User: The target is a bacterial DUF3811 domain-containing protein, and the binder is an antibody Fv.

Target sequence: MTRLTNLTAAEKKFLDEAVAAAERVSGKKLNQQNRHIVLNRARAQIESQRHADRQRALHDEERQQADFTWSRPRAPRR

Starting Fv: VH: QVQLVQSGAEVKKPGSSVKVSCKASGYTFYYHDTEWVRQAPGQGLEWMGIISLIDDILDYNQRFKGRVTITADESTSTAYMELSSLRSEDTAVYYCARVSMGSVSGLDLWGQGTLVTVSS VL: DIVMTQTPLSLSVTPGQPASISCRSSQSLQLIEGLNLLHWYLQKPGQSPQLLIYEASNRFSGVPDRFSGSGSGTDFTLKISRVEAEDVGVYYCMQNYDLPFTFGQGTKLEIK

Folding the sequences together gives this model.
């Protein structure tokens, strides 16, 4: 699913902290547009991490398949 | 491919309305804001408004005083801009543009533009 | 409204020579340290605008390295180190710091 609709607890916390950190650094409460920009940047980081995790899982699966083929027992000698 | 394709040119009479469509392809429409910008002949760029599905944002340039309505249909990845009570000074090319997400926060993709001519 | 003021409004440059365009905002565009919500666009004749520089100093993908942006707060500069014929068009700065979002008046670059 490409939509960020089922955020994990860790991901929700990451978004909350992104806004809080920006408010600490700027020394002020963010208006709606500034908050939106901060949230967009944080959500892009979440999506990048989800993509990296999917790619790692696919590569691991490909390696397991290759290992299975490569590890076939040798035929017994006659 | 990543693109925004707008509806064709329109000729309108004063007092009428125009609705321009902007179809997105090649990216996840829900994540990217769509903004509308117009350009009168020989003039600069004027921002009209923004729609964001992910944060439920819908904002307009107050200069248009409720004459502008921006909508989007996620199922067709299409944004719409309707400008009502048209005047001759609304003659312009109307662009839709995508807001990039993440570390690129500018308008990184623009439609081809839609010429709207308002004349009697 | 945040007013964006570009100088010069018109610029004629010999090919191979540098060009510099200034954009000044009526309010600071700095959201946090190192993040200024100021972007530069080029509109070539007969085309839609295209993004050149985002967030004051970052070159957009595919933009030649002869383009650079600098500045923060209220004063920003776009530089072209060696102008080429393909650089002809109108350059706009734009802020998305606060509503309504606004553009500068544009700077027309021509080849001398």
């Amino acid at each position: 699913m490409t939509r960020l609709t089922n955020l994990t607890a860790a991901e929700k916390k990451f978004l909350d902290e992104a806004v809080a950190a920006a408010e600490r650094v700027s020394g002020k409460k963010l208006n709606q547009q500034n908050r939106h920009i901060v949230l967009n940047r944080a959500r892009a980081q979440i999506e990048s991490q989800r993509h990296a995790d999917r790619q790692r899982a696919l590569h691991d699966e490909e390696r397991q398949q290759a290992d299975f083929t490569w590890s076939r027992p040798r035929a017994p000698r006659r | 491919q990543v693109q925004l394709v707008q509806s064709g040119a329109e000729v309108k009479k004063p007092g009428s309305s125009v609705k321009v469509s902007c179809k997105a392809s090649g990216y996840t429409f829900y994540y990217h804001d769509t903004e509308w910008v117009r350009q009168a002949p020989g003039q600069g760029l004027e921002w009209m408004g923004i729609i964001s599905l992910i944060d439920d944002i819908l904002d307009y340039n107050q200069r248009f005083k409720g004459r502008v309505t921006i909508t989007a249909d996620e199922s067709t990845s299409t944004a719409y801009m309707e400008l009502s009570s048209l005047r001759s000074e609304d003659t312009a090319v109307y662009y839709c543009a995508r807001v990039s997400m993440g570390s690129v926060s500018g308008l990184d993709l623009w439609g081809q533009g839609t010429l709207v001519t308002v004349s009697s | 409204d945040i007013v964006m003021t570009q100088t010069p409004l018109s610029l004629s440059v010999t090919p191979g020579q540098p060009a510099s365009i200034s954009c000044r905002s009526s309010q600071s565009l700095q959201l946090i340290e190192g993040l200024n919500l100021l972007h530069w666009y080029l509109q070539k004749p007969g085309q839609s605008p295209q993004l050149l520089i985002y967030e004051a100093s970052n070159r957009f993908s595919g933009v030649p390295d002869r383009f650079s942006g600098s500045g923060s707060g209220t004063d920003f500069t776009l530089k072209i180190s060696r102008v080429e014929a393909e650089d002809v068009g109108v350059y706009y700065c734009m802020q998305n710091y606060d509503l309504p979002f606004t553009f500068g008046q544009g700077t027309k670059l021509e080849i001398k």

Where does the antibody sit?

Reply: On a mostly helical stretch of the target from Ala22 to Ala44, plus a loop at Thr2 to Leu4. All structures, and all verdicts on binding, are computed rather than measured. Numbering runs sequentially along each chain, not by an antibody scheme.

User: Is heavy-chain D33N with light-chain L35Y predicted to bind better or worse than the start?

Reply: Far worse, by prediction. Originally, heavy-chain Asp33 hydrogen-bonds to target His36, and light-chain Leu35 rests against target Arg41. The variant cannot be placed reliably, so its contacts are unknown and neither mutation can take the blame alone.

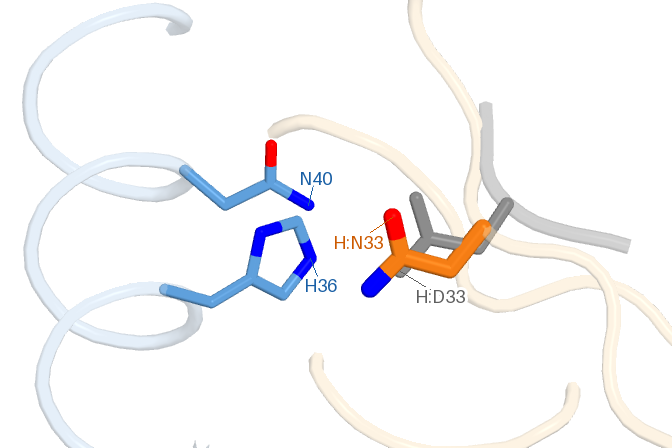
Heavy-chain D33N near target His36 and Asn40, with the old side chain gray, the new one orange and target residues blue. Each close-up shows one of several predicted models, with close polar atoms joined by dashes; some don't hold up in repeat predictions, and the text doesn't count them.

User: How do heavy-chain Y30F and S52T affect recognition?

Reply: Predicted recognition looks essentially the same. Either ring at position 30 lies against target Arg3, suggesting the hydroxyl is dispensable. Thr52 meets target His36 more fully than serine does, without evident benefit. The start remains the current lead.

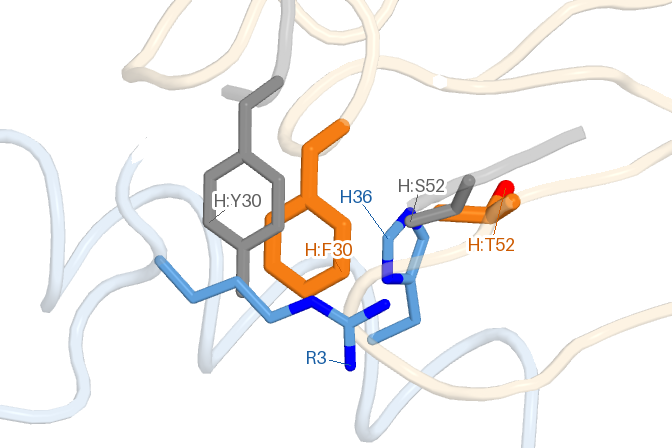
Heavy-chain Y30F and S52T with target Arg3 and His36.

User: What happens to predicted affinity with heavy-chain Y31R and D59E?

Reply: Computed affinity holds steady, and neither is kept. Tyr31 in CDR-H1 lies along target Thr2 to Leu4, hydrogen-bonding to the backbone. Arginine trades that for a salt bridge to target Glu47, which may compensate. Position 59 stays acidic and peripheral.

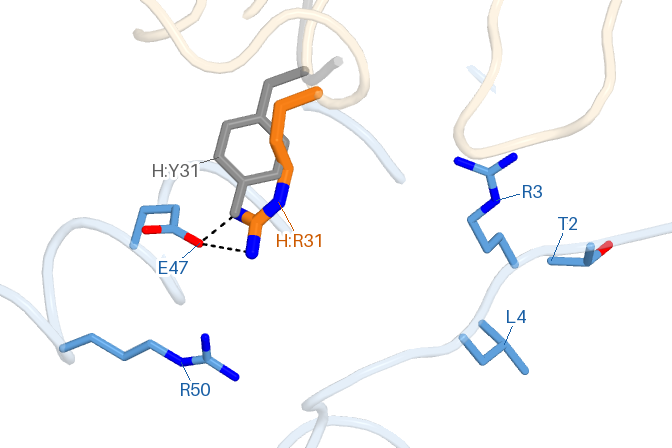
Heavy-chain Y31R with target Thr2, Arg3, Leu4, Glu47 and Arg50.

User: Up, down, or flat: predicted binding after heavy-chain D55W?

Reply: Sharply down, in the model. Asp55 in CDR-H2 hydrogen-bonds to target His36 and forms a salt bridge with target Arg43. No dependable complex emerges with tryptophan, probably because a bulky neutral ring cannot replace that carboxylate.

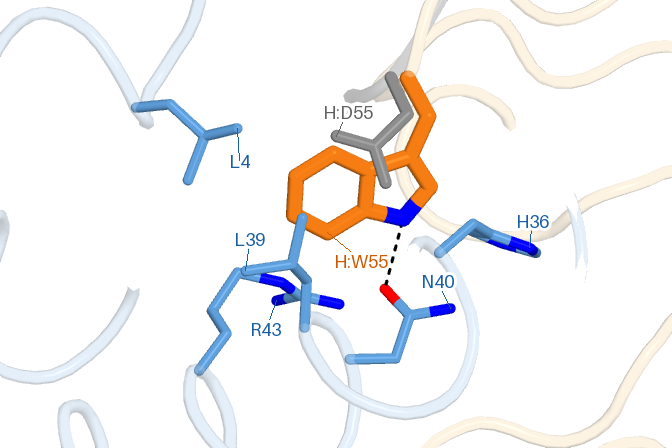
Heavy-chain D55W with target Leu4, His36, Leu39, Asn40 and Arg43.

User: Would heavy-chain G102H with light-chain E55R be expected to bind better or worse?

Reply: Far worse is the prediction. Heavy-chain Gly102 skims target Asn40, Arg41 and Ala44, while light-chain Glu55 pairs with that arginine. Reversing the charge could repel it, but the variant's placement is uncertain and the histidine may contribute.

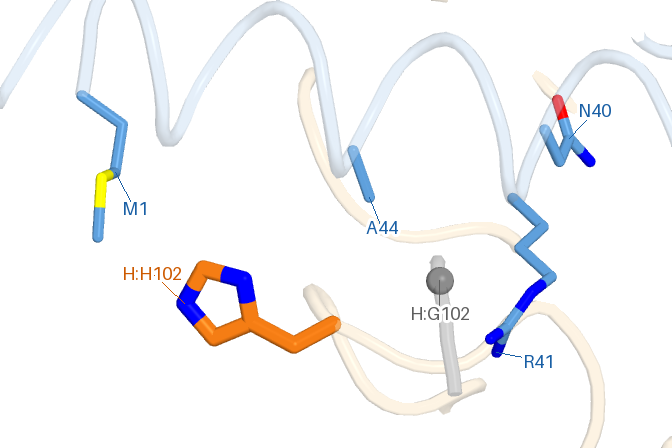
Heavy-chain G102H with target Met1, Asn40, Arg41 and Ala44.

User: What is the effect of heavy-chain D59S on recognition?

Reply: Predicted recognition improves, making this the current lead. Asp59 grazes target Gln32 and Gln33, and serine only Gln32. Elsewhere, heavy-chain Met101 reaches target Arg43, and light-chain Asn96 gains a backbone hydrogen bond with target Gln33. Removing a charge with no target partner may let the interface settle.

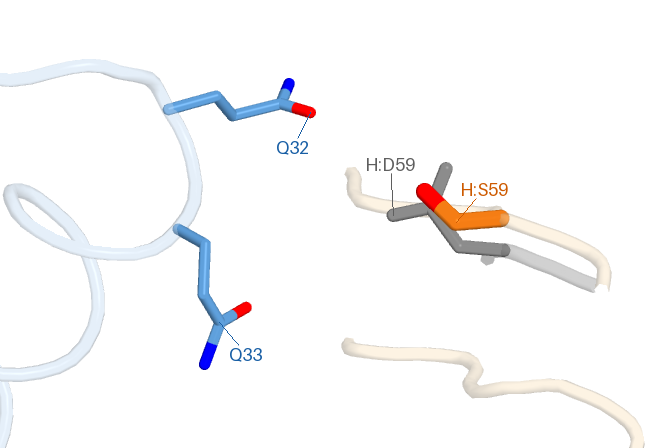
Heavy-chain D59S with target Gln32 and Gln33.

User: What happens to computed affinity with heavy-chain D55K and light-chain D98N?

Reply: Expected affinity falls steeply. Lysine puts a positive charge where heavy-chain Asp55 pairs with target Arg43, whereas light-chain Asp98 only brushes target Asn31. Given D55W, losing the acid at position 55 is the likelier cause, though there is no trustworthy structure to check.

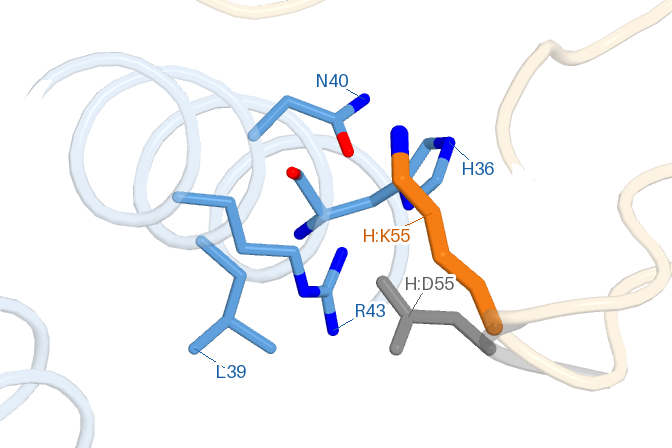
Heavy-chain D55K laid onto the earlier design's pose, with target His36, Leu39, Asn40 and Arg43.

User: Up, down, or flat after light-chain L35V and F101W?

Reply: Down, as modelled. The positions still touch target Arg41 and Gln33, respectively. Light-chain Asn96 loses its bond to Gln33, but heavy-chain Ser52 and Ser59 gain hydrogen bonds to the target, so the contacts don't readily explain the decline.

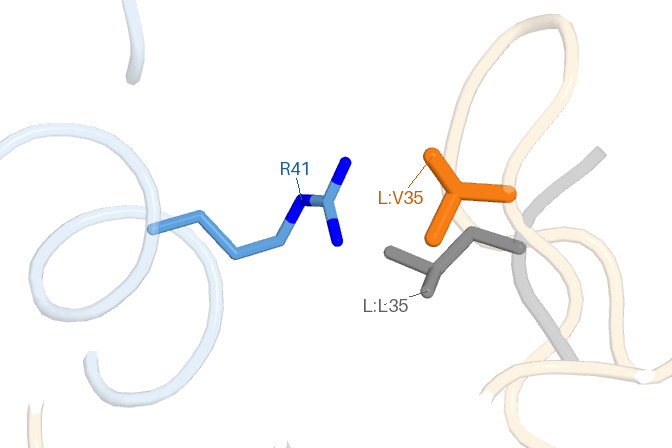
Light-chain L35V with target Arg41.

User: Is heavy-chain D56P with light-chain Y97H predicted to bind better or worse than the current lead?

Reply: Better, by prediction, and both carry forward. Heavy-chain Asp56 has no lasting target contact, and proline just reaches target Gln32. Light-chain His97 keeps tyrosine's backbone hydrogen bond with target Asn34. Proline might stiffen CDR-H2, but this step doesn't separate the mutations.

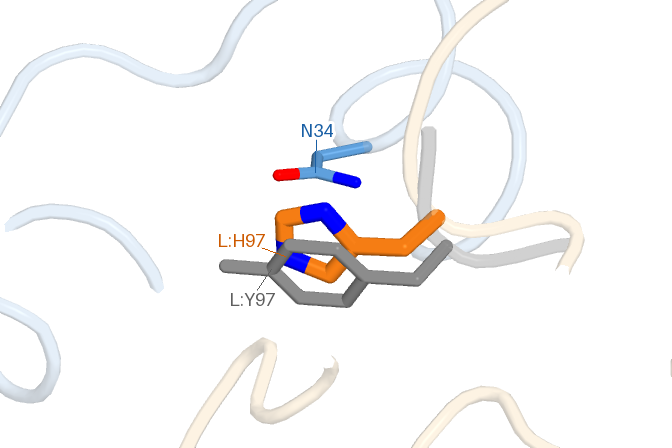
Light-chain Y97H with target Asn34.

User: How does heavy-chain S59D affect recognition?

Reply: Predicted recognition suffers badly, so serine stays. Neither residue holds a steady target contact here, leaving no direct explanation. The result does agree with the earlier D59S step, suggesting that aspartate is costly at this edge of the interface.

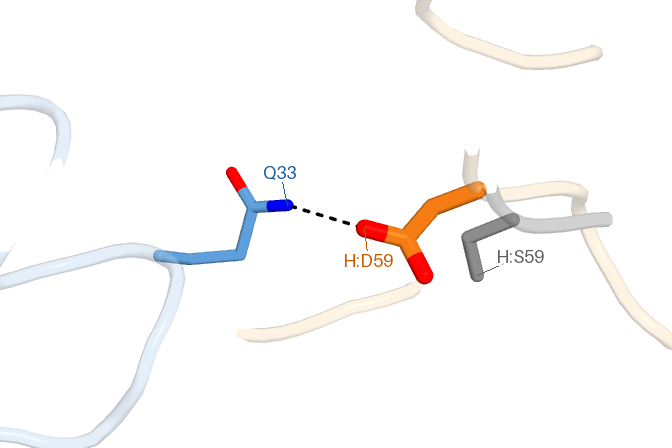
Heavy-chain S59D with target Gln33.

User: What happens to predicted affinity with heavy-chain I57L?

Reply: Computed affinity falls. Both isomers sit against target Gln32 and His36, but heavy-chain Met101 loses touch with target Arg43. Isoleucine branches closer to the backbone, a shape that may fit this helix face better.

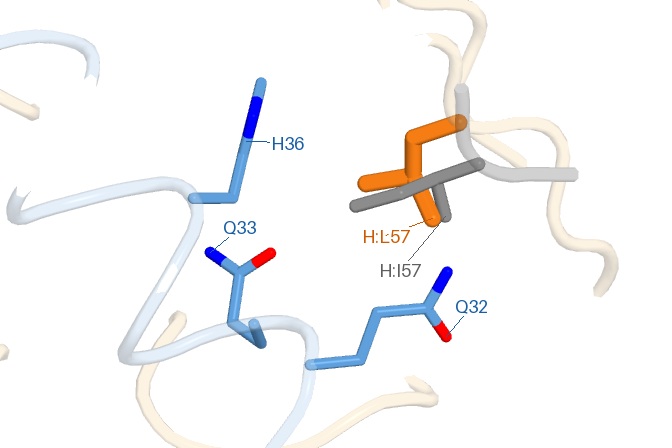
Heavy-chain I57L with target Gln32, Gln33 and His36.

User: Up, down, or flat after light-chain D98Y?

Reply: Down, in the prediction. In the current lead, Asp98 hydrogen-bonds to target Asn31, which tyrosine merely grazes. Heavy-chain Met101 and light-chain Leu31 also leave target Arg43 and Ile37, respectively. New hydrogen bonds to target Thr2 and Asn34 apparently don't compensate.

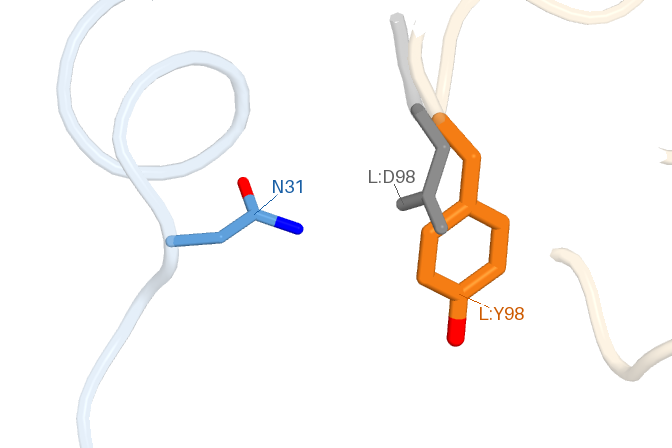
Light-chain D98Y with target Asn31.

User: Would light-chain E33P with L99F be expected to bind better or worse?

Reply: Better, as computed, and this becomes the current lead. In CDR-L1, Glu33 lacks a steady target partner, while proline nestles against target Val25. In CDR-L3, Leu99 only brushes target Gln32, while phenylalanine covers Gln32 and Gln33. Hydrogen bonds involving the backbone also appear at target Thr2 and Asn31. Added packing at either position could explain the gain.

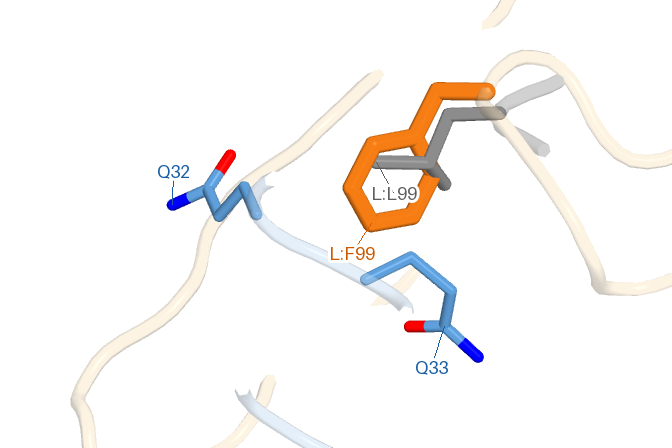
Light-chain L99F with target Gln32 and Gln33.

User: What do heavy-chain G102Q and light-chain H97Y do to recognition?

Reply: Modelled recognition is about the same, so neither is adopted. Heavy-chain Gln102 only skims target Ala44. Light-chain Tyr97 keeps the backbone bonds with target Asn31 and Asn34, and swaps histidine's additional bond to Asn34 for one to target Lys28, possibly an even trade.

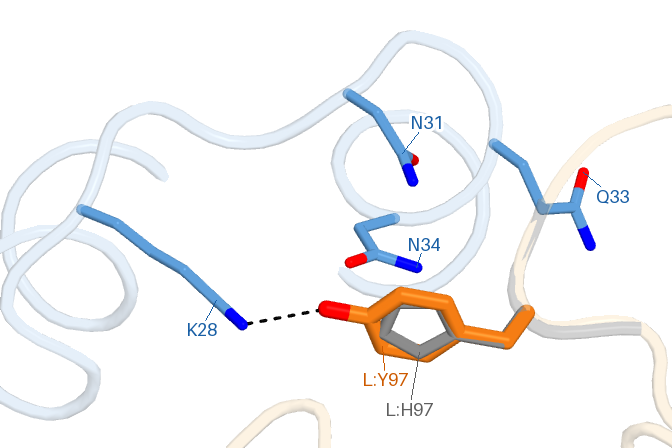
Light-chain H97Y with target Lys28, Asn31, Gln33 and Asn34.

User: What happens to modelled affinity with heavy-chain D33S and light-chain L31H?

Reply: Predicted affinity falls. Serine loses aspartate's hydrogen bond to target His36. Light-chain Leu31 lies against target Asn34, Ile37 and Val38; histidine bonds to Asn34 and touches target Leu30 but abandons the other, hydrophobic pair. Either loss could matter.

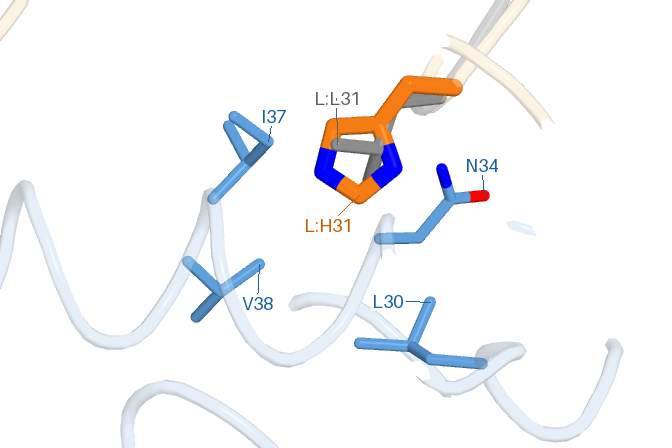
Light-chain L31H with target Leu30, Asn34, Ile37 and Val38.

User: Up, down, or flat after light-chain L35W?

Reply: Flat, by prediction, so leucine stays. Tryptophan extends the contact from target Arg41 to Ile37 and Val38. However, light-chain Pro33 leaves target Val25, and heavy-chain Tyr31 loses some contact with target Thr2 and Arg3, perhaps cancelling the benefit.

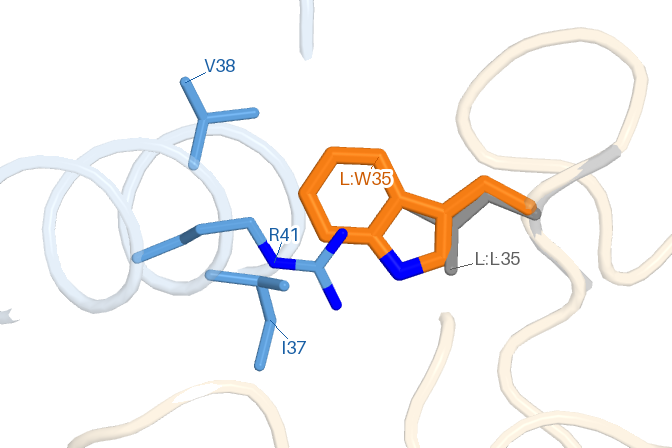
Light-chain L35W with target Ile37, Val38 and Arg41.

User: Is heavy-chain Y31F with S52K predicted to bind better or worse?

Reply: Worse, in the model. Phe31 still touches target Arg3 and Leu4 but lacks tyrosine's hydrogen bonds to the backbone. Ser52 grazes target His36, whereas lysine brings a positive charge near target Arg43. Heavy-chain Asp33 also loses His36. Both repulsion and lost bonds may contribute.

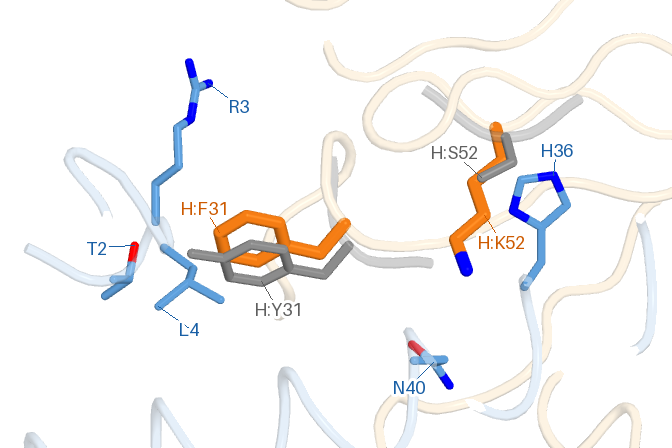
Heavy-chain Y31F and S52K with target Thr2, Arg3, Leu4, His36 and Asn40.

User: Which design ranks best overall?

Reply: The one carrying heavy-chain D56P and D59S with light-chain E33P, Y97H and L99F. It is predicted to bind far better than the start, with moderate confidence in the interface.

Its sequence: VH: QVQLVQSGAEVKKPGSSVKVSCKASGYTFYYHDTEWVRQAPGQGLEWMGIISLIDPILSYNQRFKGRVTITADESTSTAYMELSSLRSEDTAVYYCARVSMGSVSGLDLWGQGTLVTVSS VL: DIVMTQTPLSLSVTPGQPASISCRSSQSLQLIPGLNLLHWYLQKPGQSPQLLIYEASNRFSGVPDRFSGSGSGTDFTLKISRVEAEDVGVYYCMQNHDFPFTFGQGTKLEIK

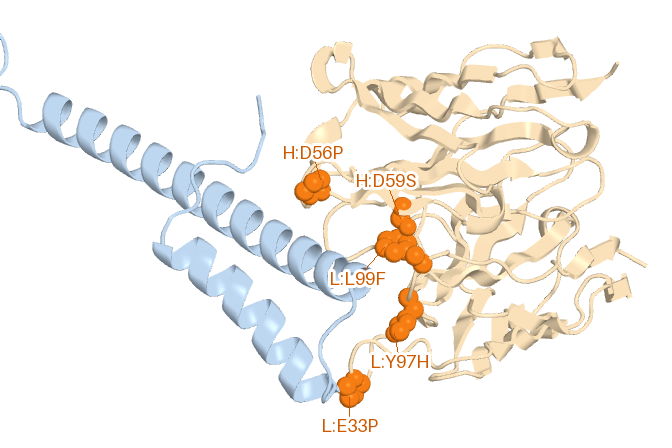
The final complex, target pale blue and binder pale orange, with side chains that differ from the start as orange spheres.

User: What does this target want from a binder?

Reply: The predictions favor acids with partners: heavy-chain Asp55 at target His36 and Arg43, and light-chain Asp98 at target Asn31. Paired mutations suggest the same for heavy-chain Asp33 at His36 and light-chain Glu55 at target Arg41.

They also favor nonpolar packing along the helices, with heavy-chain Ile57 on target Gln32 and His36. The best design also has light-chain Leu31 on target Ile37 and Val38, light-chain Pro33 on target Val25, and light-chain Phe99 on target Gln32 and Gln33, though none of these is tested alone. Heavy-chain Tyr31 holds the target's N-terminal loop, but arginine appears tolerable there.

The predictions argue against aspartate at heavy-chain 59 and positive charges facing target Arg41 or Arg43, and a larger side chain is no guarantee of higher predicted affinity.